Biochemist: What surface does this 72-residue minibinder cover on its target, an endonuclease domain-containing protein from Demequina?

The target sequence is: MATVAPPIAAVQAFGDLPVSRRGEALFHPLRAGVVSPEDLRDAVEIVPRVRGRKDFLRLLDAVAAGAESWLEAEGMRRVFNTTEFAQLLPQHVLDVDGVRYRADLYDTNTRTVIELDGSQFHDSSPRRVRDLRRDAALASIGILTIRLSYRDVVERPEWCRRTVRAALDARAKRP

The starting binder is: SDDEEEKEEKAIKLIKDIATLLKIIAKDIAEFKAKVESGEATDEAKEQFKYTFKWKKDNLEDTIEELEEVLQ

Backbone model:
Amino acid sequence: MATVAPPIAAVQAFGDLPVSRRGEALFHPLRAGVVSPEDLRDAVEIVPRVRGRKDFLRLLDAVAAGAESWLEAEGMRRVFNTTEFAQLLPQHVLDVDGVRYRADLYDTNTRTVIELDGSQFHDSSPRRVRDLRRDAALASIGILTIRLSYRDVVERPEWCRRTVRAALDARAKRP
Amino acid sequence: SDDEEEKEEKAIKLIKDIATLLKIIAKDIAEFKAKVESGEATDEAKEQFKYTFKWKKDNLEDTIEELEEVLQ
């Protein structure tokens, strides 16, 4: 029985997904250990006419360079940098009693912050405490924080979109 | 047939998305220009605009690339 090799399947799936979901086809099999970056690079040379070939190669280069920080920075772009969410302000600075907080994404209309949770592995207690204090400070002036896991952003982008949309819609209905 | 109809529907949606993004970018530029002319554009506001513009420009470029792929 001939089976589709996992690297070939990943390249084909990547090309068939919209830009906002392409991370699923690349990063899921890498984390599961079923492919290597080298396997994927070889596969992309073999598969004809793959959509987003440049994007695929750029992502592979980032993984090869130790791209955990890339995944944190680019995951939110892949999910939320769409016309549906065009009102969101990236890297927006908020001030609470003279303390400045930088939000990954902010919706001015609903006063809602969307954050990528940076604790994909263990974090120090001081960092966790600061995050809790930040969320409480923003809440004290009526700003909601929605924290999304990096895993959900990469692997479940539609769930992230639906969850954020529902939250923003609910808050918009409250004058 | 059905495959051709699905391709056409996708292309139309992508064209509509491009038009929407262009309108949004134009609005963002007009609003920022007004801030500059009124003297309200701090260094921080200028950096925020540059990041926001890059964000939407990347979206537009991705959408155009996807349309080109559909039309091939």

Structural biologist: It covers an arginine-rich patch of helices, strands and loops, mainly with its second helix. All structures and binding effects discussed here are computed, not measured. Each trial is compared with the template, the best design so far.

Biochemist: Is W55R, in the second helix, worth synthesizing for tighter binding?

Structural biologist: No, it is predicted to bind far worse. Binder Trp55 rests against target Arg77, Asn81, Pro90 and Leu105, and hydrogen-bonds to Asn81. The variant has no reliable placement, plausibly because it trades a broad ring for a positive charge beside Arg77.

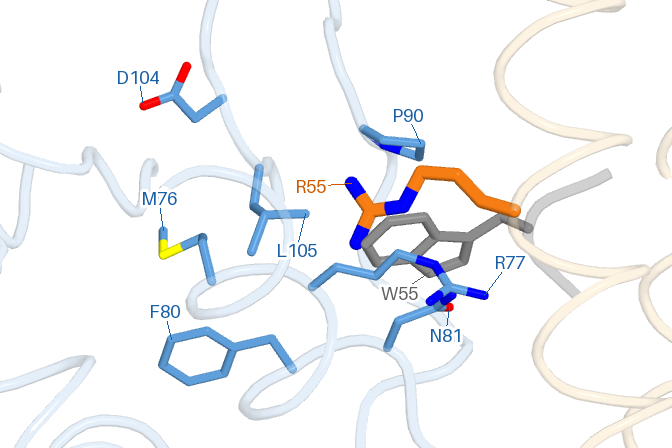
W55R, with the old side chain gray, the new one orange, and target residues including Arg77, Pro90 and Leu105 blue. Each close-up shows one of several predicted models, with close polar atoms joined by dashes; the description keeps to bonds found in a majority of the models.

Biochemist: What happens to binding with K56L, next door?

Structural biologist: Predicted binding deteriorates. Binder Lys56 hydrogen-bonds to the backbone of Ala86 in a target loop. Leucine's side chain cannot do that, which may explain why the binder's position becomes uncertain.

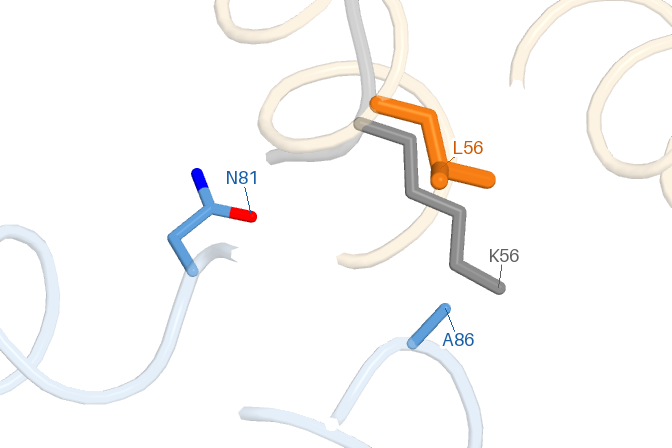
K56L laid onto the template's pose, beside target Asn81 and Ala86.

Biochemist: Does N59Q make it a weaker binder?

Structural biologist: No, modelled binding is about unchanged. Either amide at binder position 59 touches target Asn81 and hydrogen-bonds to its backbone. A salt bridge appears between binder Glu65 and target Arg22, without evident benefit, so Asn59 stays.

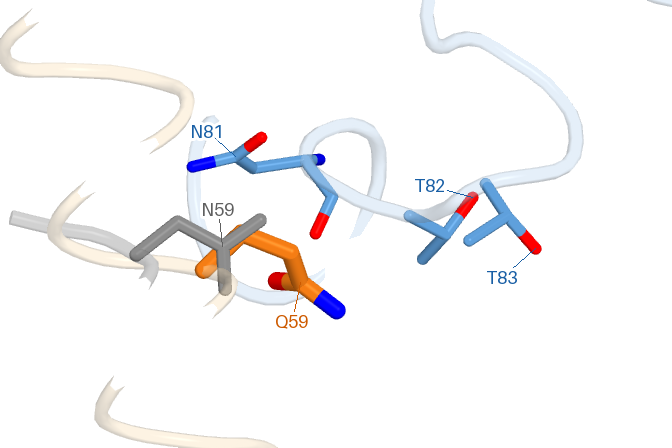
N59Q beside target Asn81, Thr82 and Thr83.

Biochemist: How would you sort W55L: stronger, weaker or no change?

Structural biologist: Weaker, by prediction, with no dependable bound arrangement. Leucine is hydrophobic but probably too small to span the target surface from Arg77 to Leu105 as tryptophan does.

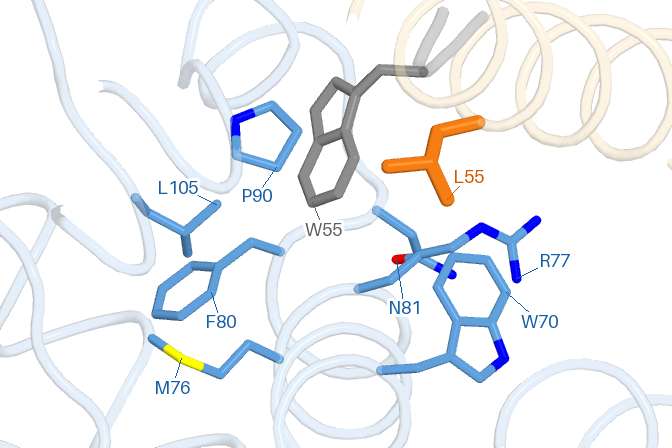
W55L among target Arg77, Asn81, Pro90 and Leu105.

Biochemist: Would D62E be worth making?

Structural biologist: Probably not; computed binding looks level. Binder Asp62 forms a salt bridge with target Arg77. Glutamate preserves it, though the longer side chain also approaches the like charge of target Glu74. The template keeps aspartate.

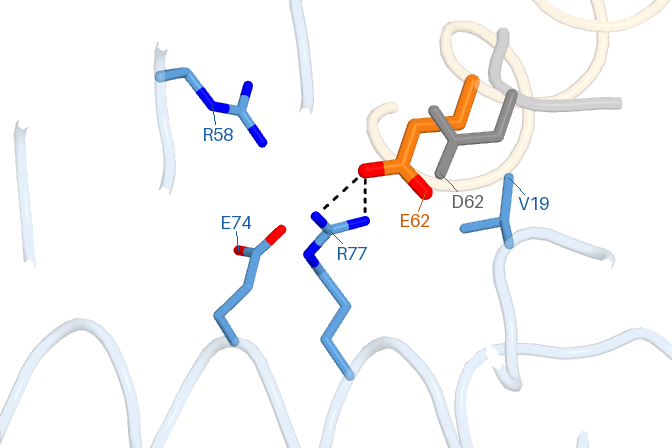
D62E near target Glu74 and Arg77.

Biochemist: What does E69Y do, toward the end of that helix?

Structural biologist: Binding is expected to stay level. Binder Glu69 pairs with target Arg22 and Arg51, whereas tyrosine lies against Arg51. That packing may offset the lost salt bridges, but the mutation is not kept.

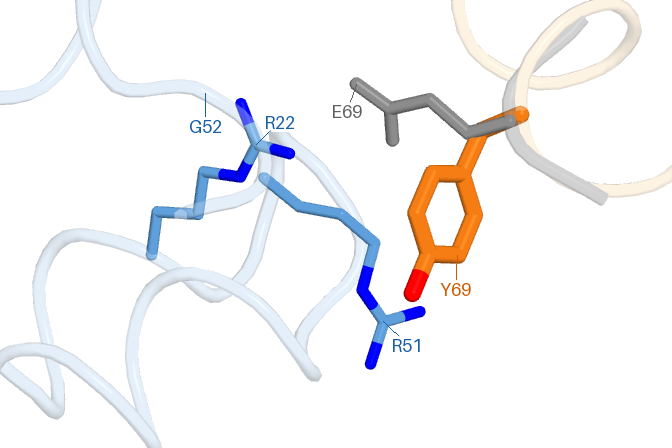
E69Y near target Arg22, Arg51 and Gly52.

Biochemist: Does D58L, in the middle of the helix, weaken binding?

Structural biologist: No, it strengthens predicted binding. Binder Asp58 only grazes target Arg77, while leucine packs against it. Arginine has a hydrocarbon stretch below its charged tip, which likely suits a nonpolar neighbour. D58L enters the template.

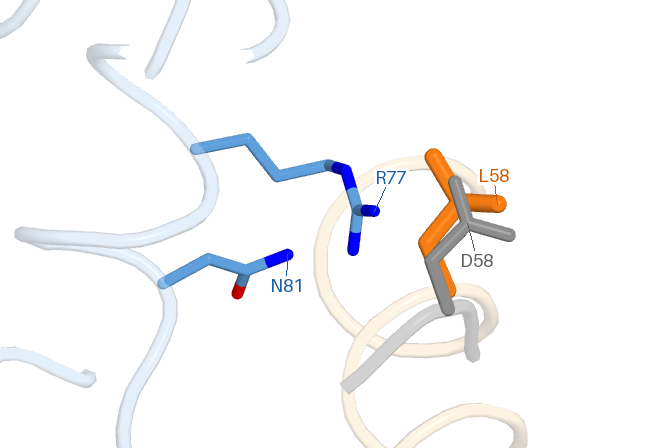
D58L beside target Arg77 and Asn81.

Biochemist: Which bin does Q48K fall into?

Structural biologist: Much weaker, in the prediction. Binder Gln48, earlier in the second helix, hydrogen-bonds to the target's Pro90 backbone and to His92, which it also leans on. The variant cannot be placed with confidence. Lysine adds charge and cannot accept hydrogen bonds as an amide does, so it probably fits this strand poorly.

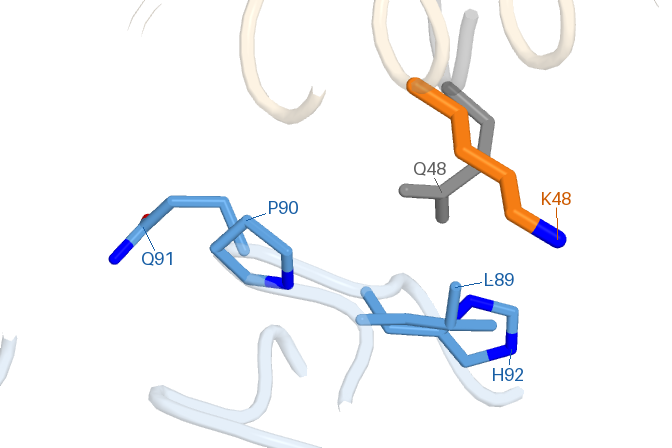
Q48K beside target Leu89, Pro90, Gln91 and His92.

Biochemist: Is D62L a candidate for synthesis?

Structural biologist: No, it is expected to bind worse. Leucine removes the charge that pairs with target Arg77, a likely reason that no trustworthy pose emerges.

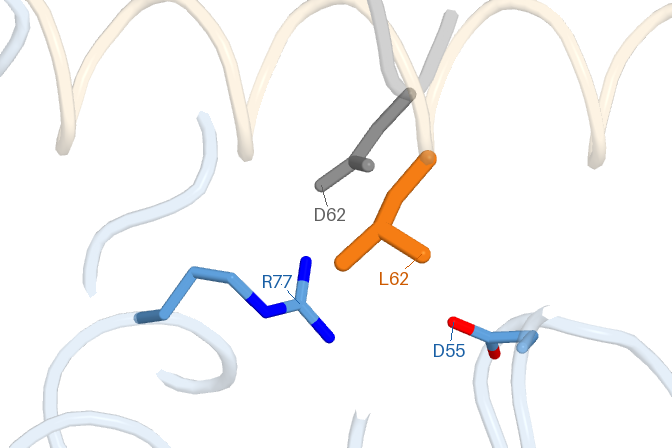
D62L with target Asp55 and Arg77.

Biochemist: What happens with W55R now that the template carries Leu58?

Structural biologist: Modelled binding again deteriorates sharply, and the placement is unresolved. Binder Leu58 apparently cannot compensate for losing the ring's contacts with target Arg77, Asn81, Pro90 and Leu105.

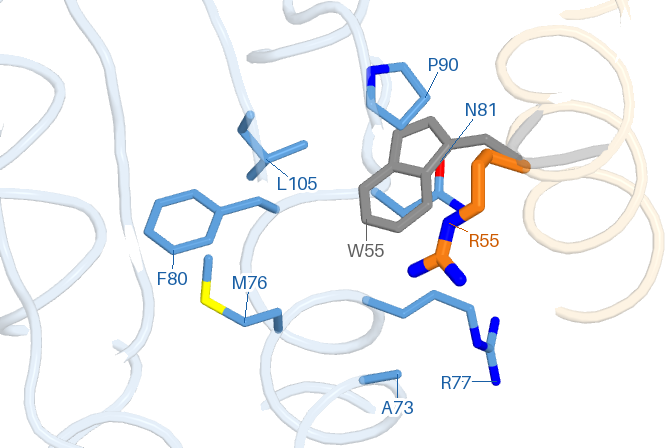
W55R laid onto the template's pose, among target Arg77, Asn81, Pro90 and Leu105.

Biochemist: Does L58V cost any affinity?

Structural biologist: No, predicted affinity is about the same. Valine still meets target Arg77, and binder Gln48 picks up contact with target Leu89. A smaller nonpolar side chain seems sufficient, though Leu58 remains in the template.

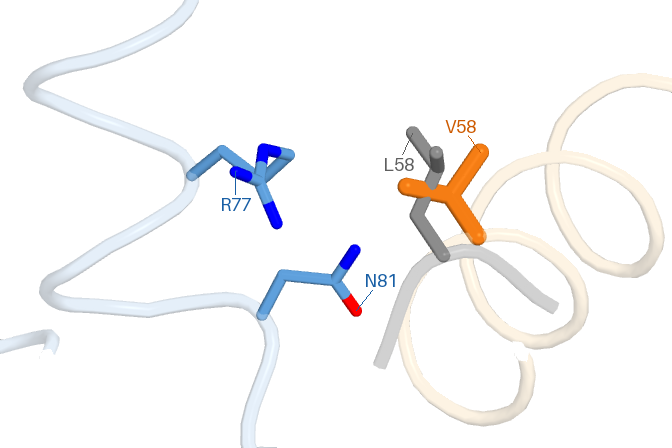
L58V beside target Arg77 and Asn81.

Biochemist: Stronger, weaker or unchanged for Y51N?

Structural biologist: Stronger, as modelled. Binder Tyr51, in the second helix, sits against target Gln91. Asparagine retains that contact and adds a hydrogen bond to the Gln91 backbone, suggesting that a short amide suits this strand better than a bulky ring. Y51N is carried forward.

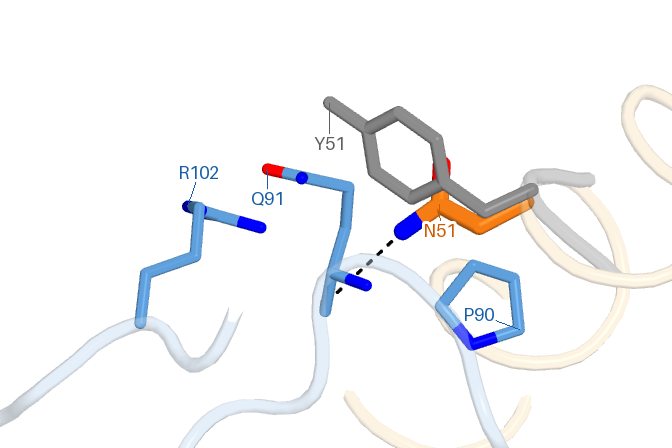
Y51N near target Pro90, Gln91 and Arg102.

Biochemist: Would the adjacent mutation T52I be worth making?

Structural biologist: No, predicted binding is far worse. Binder Thr52 hardly reaches target Leu89 and Pro90. Isoleucine makes contact with Leu89, but binder Asn51 loses its hydrogen bond to target Gln91. The added bulk may nudge the helix out of position.

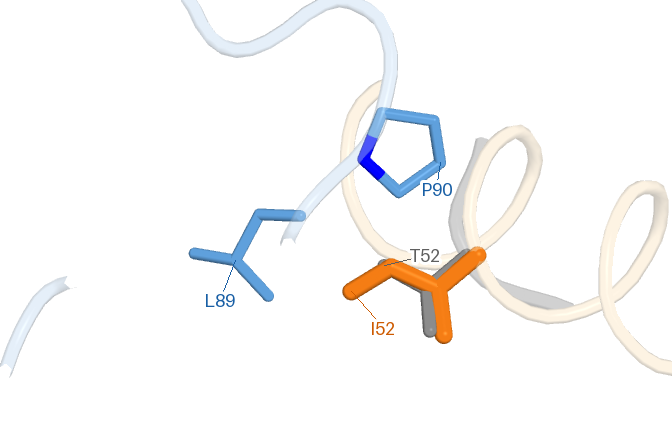
T52I beside target Leu89 and Pro90.

Biochemist: And how does binding respond to T52M?

Structural biologist: It declines in the prediction. Methionine reaches both target Leu89 and Pro90, yet the same Asn51 hydrogen bond disappears. Binder Leu21 also loses its packing against target Thr83, as does binder Gln48 against target His92. Both trials suggest that filling this space disturbs more useful contacts.

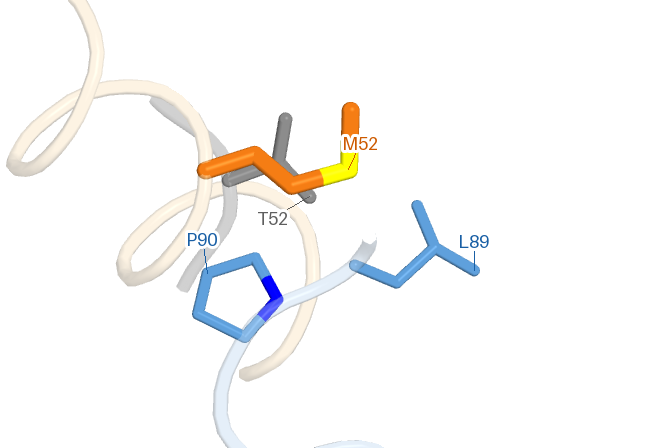
T52M beside target Leu89 and Pro90.

Biochemist: Does L21Y, in the first helix, give a weaker binder?

Structural biologist: No, a stronger one is predicted. Leucine touches target Thr83, whereas tyrosine hydrogen-bonds to the target's Asn81 backbone. Binder Asn59 switches its hydrogen bond from that backbone to target Arg77, and binder Asp62 gains contact with target Val19. Binder Trp55 gives up its packing and backbone hydrogen bond with Asn81. The benefit may come from this whole rearrangement, and L21Y joins the template.

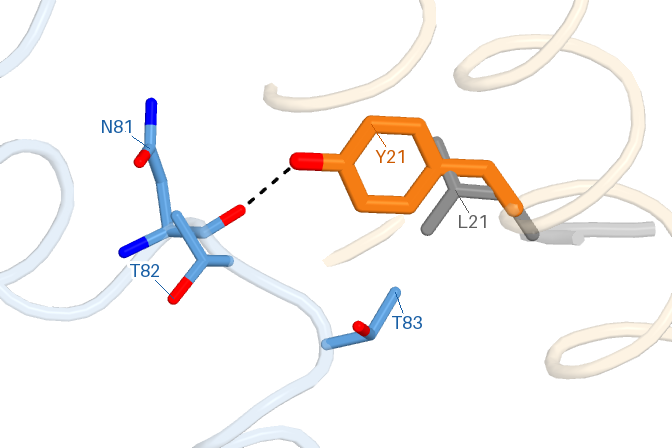
L21Y beside target Asn81, Thr82 and Thr83.

Biochemist: Where would you sort D62H?

Structural biologist: Under weaker predicted binding. Histidine still touches target Val19 and hydrogen-bonds to target Arg58 and Arg77, but the salt bridge is gone. Neutral hydrogen bonds seem a poor substitute for an acid here.

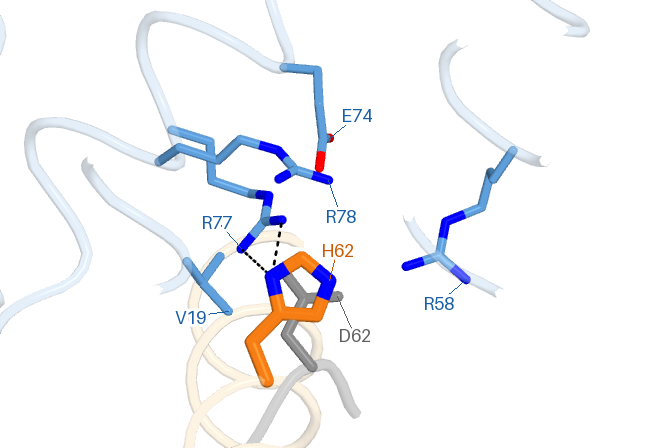
D62H among target Val19, Arg58 and Arg77.

Biochemist: Is D62I worth synthesizing?

Structural biologist: No, it is expected to bind far worse. Isoleucine loses both the salt bridge to target Arg77 and the contact with Val19, and merely brushes target Arg58. Of the replacements tried here, only glutamate holds level, which points to a need for negative charge.

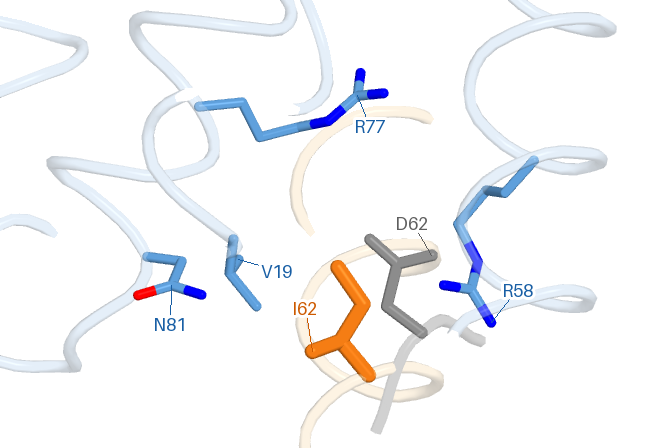
D62I with target Val19, Arg58, Arg77 and Asn81.

Biochemist: What happens when the binder carries E66D, late in the second helix?

Structural biologist: Computed binding improves. Binder Glu66 lies against target Val19, while aspartate meets target Pro18 and hydrogen-bonds to the Val19 backbone. Binder Asp62 gains a hydrogen bond to target Asn81, and binder Glu65 gains contact with Val19 and a salt bridge to target Arg22. Binder Glu69 loses its bridge to Arg22 and its hydrogen bond to the target's Gly52 backbone. The shorter acid may let this end of the helix seat better, and E66D is kept.

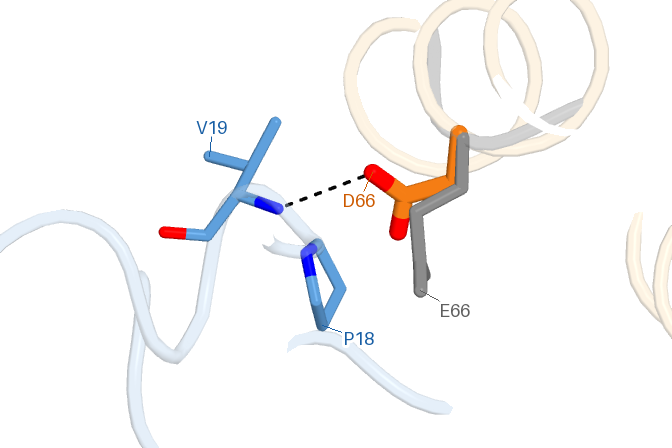
E66D with the old binder laid onto the new pose, beside target Pro18 and Val19.

Biochemist: Which design comes out best overall?

Structural biologist: The one combining L21Y, Y51N, D58L and E66D. It is predicted to bind far better than the start, with a confidently modelled interface.

Its sequence is: SDDEEEKEEKAIKLIKDIATYLKIIAKDIAEFKAKVESGEATDEAKEQFKNTFKWKKLNLEDTIEDLEEVLQ

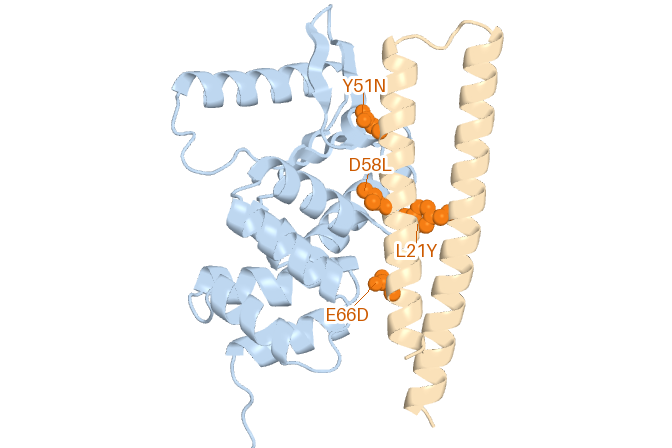
The final complex, with the target pale blue, the binder pale orange and side chains that differ from the start as orange spheres.

Biochemist: So what does this target want from a binder?

Structural biologist: At the centre, the predictions favor tryptophan at binder position 55, over target Arg77, Pro90 and Leu105. Arg77 is best surrounded by a nonpolar side chain at binder position 58, an amide at 59 and an acid at 62.

They also favor polar groups that reach the target's backbone: binder Tyr21 to Asn81 and Thr82, Gln48 to Pro90, Lys56 to Ala86, and Asp66 to Val19. Asparagine is preferred to tyrosine at binder position 51, although its Gln91 contact is not evident in the final complex, so its role there is unclear. At the edges, binder Glu44, Glu65 and Glu69 pair with target Arg100, Arg22 and Arg51, respectively, with 69 also tolerating tyrosine.

On the binder, the predictions argue against lysine at 48, bulky hydrophobic replacements for Thr52, arginine or leucine at 55, leucine at 56, and removing the negative charge at 62.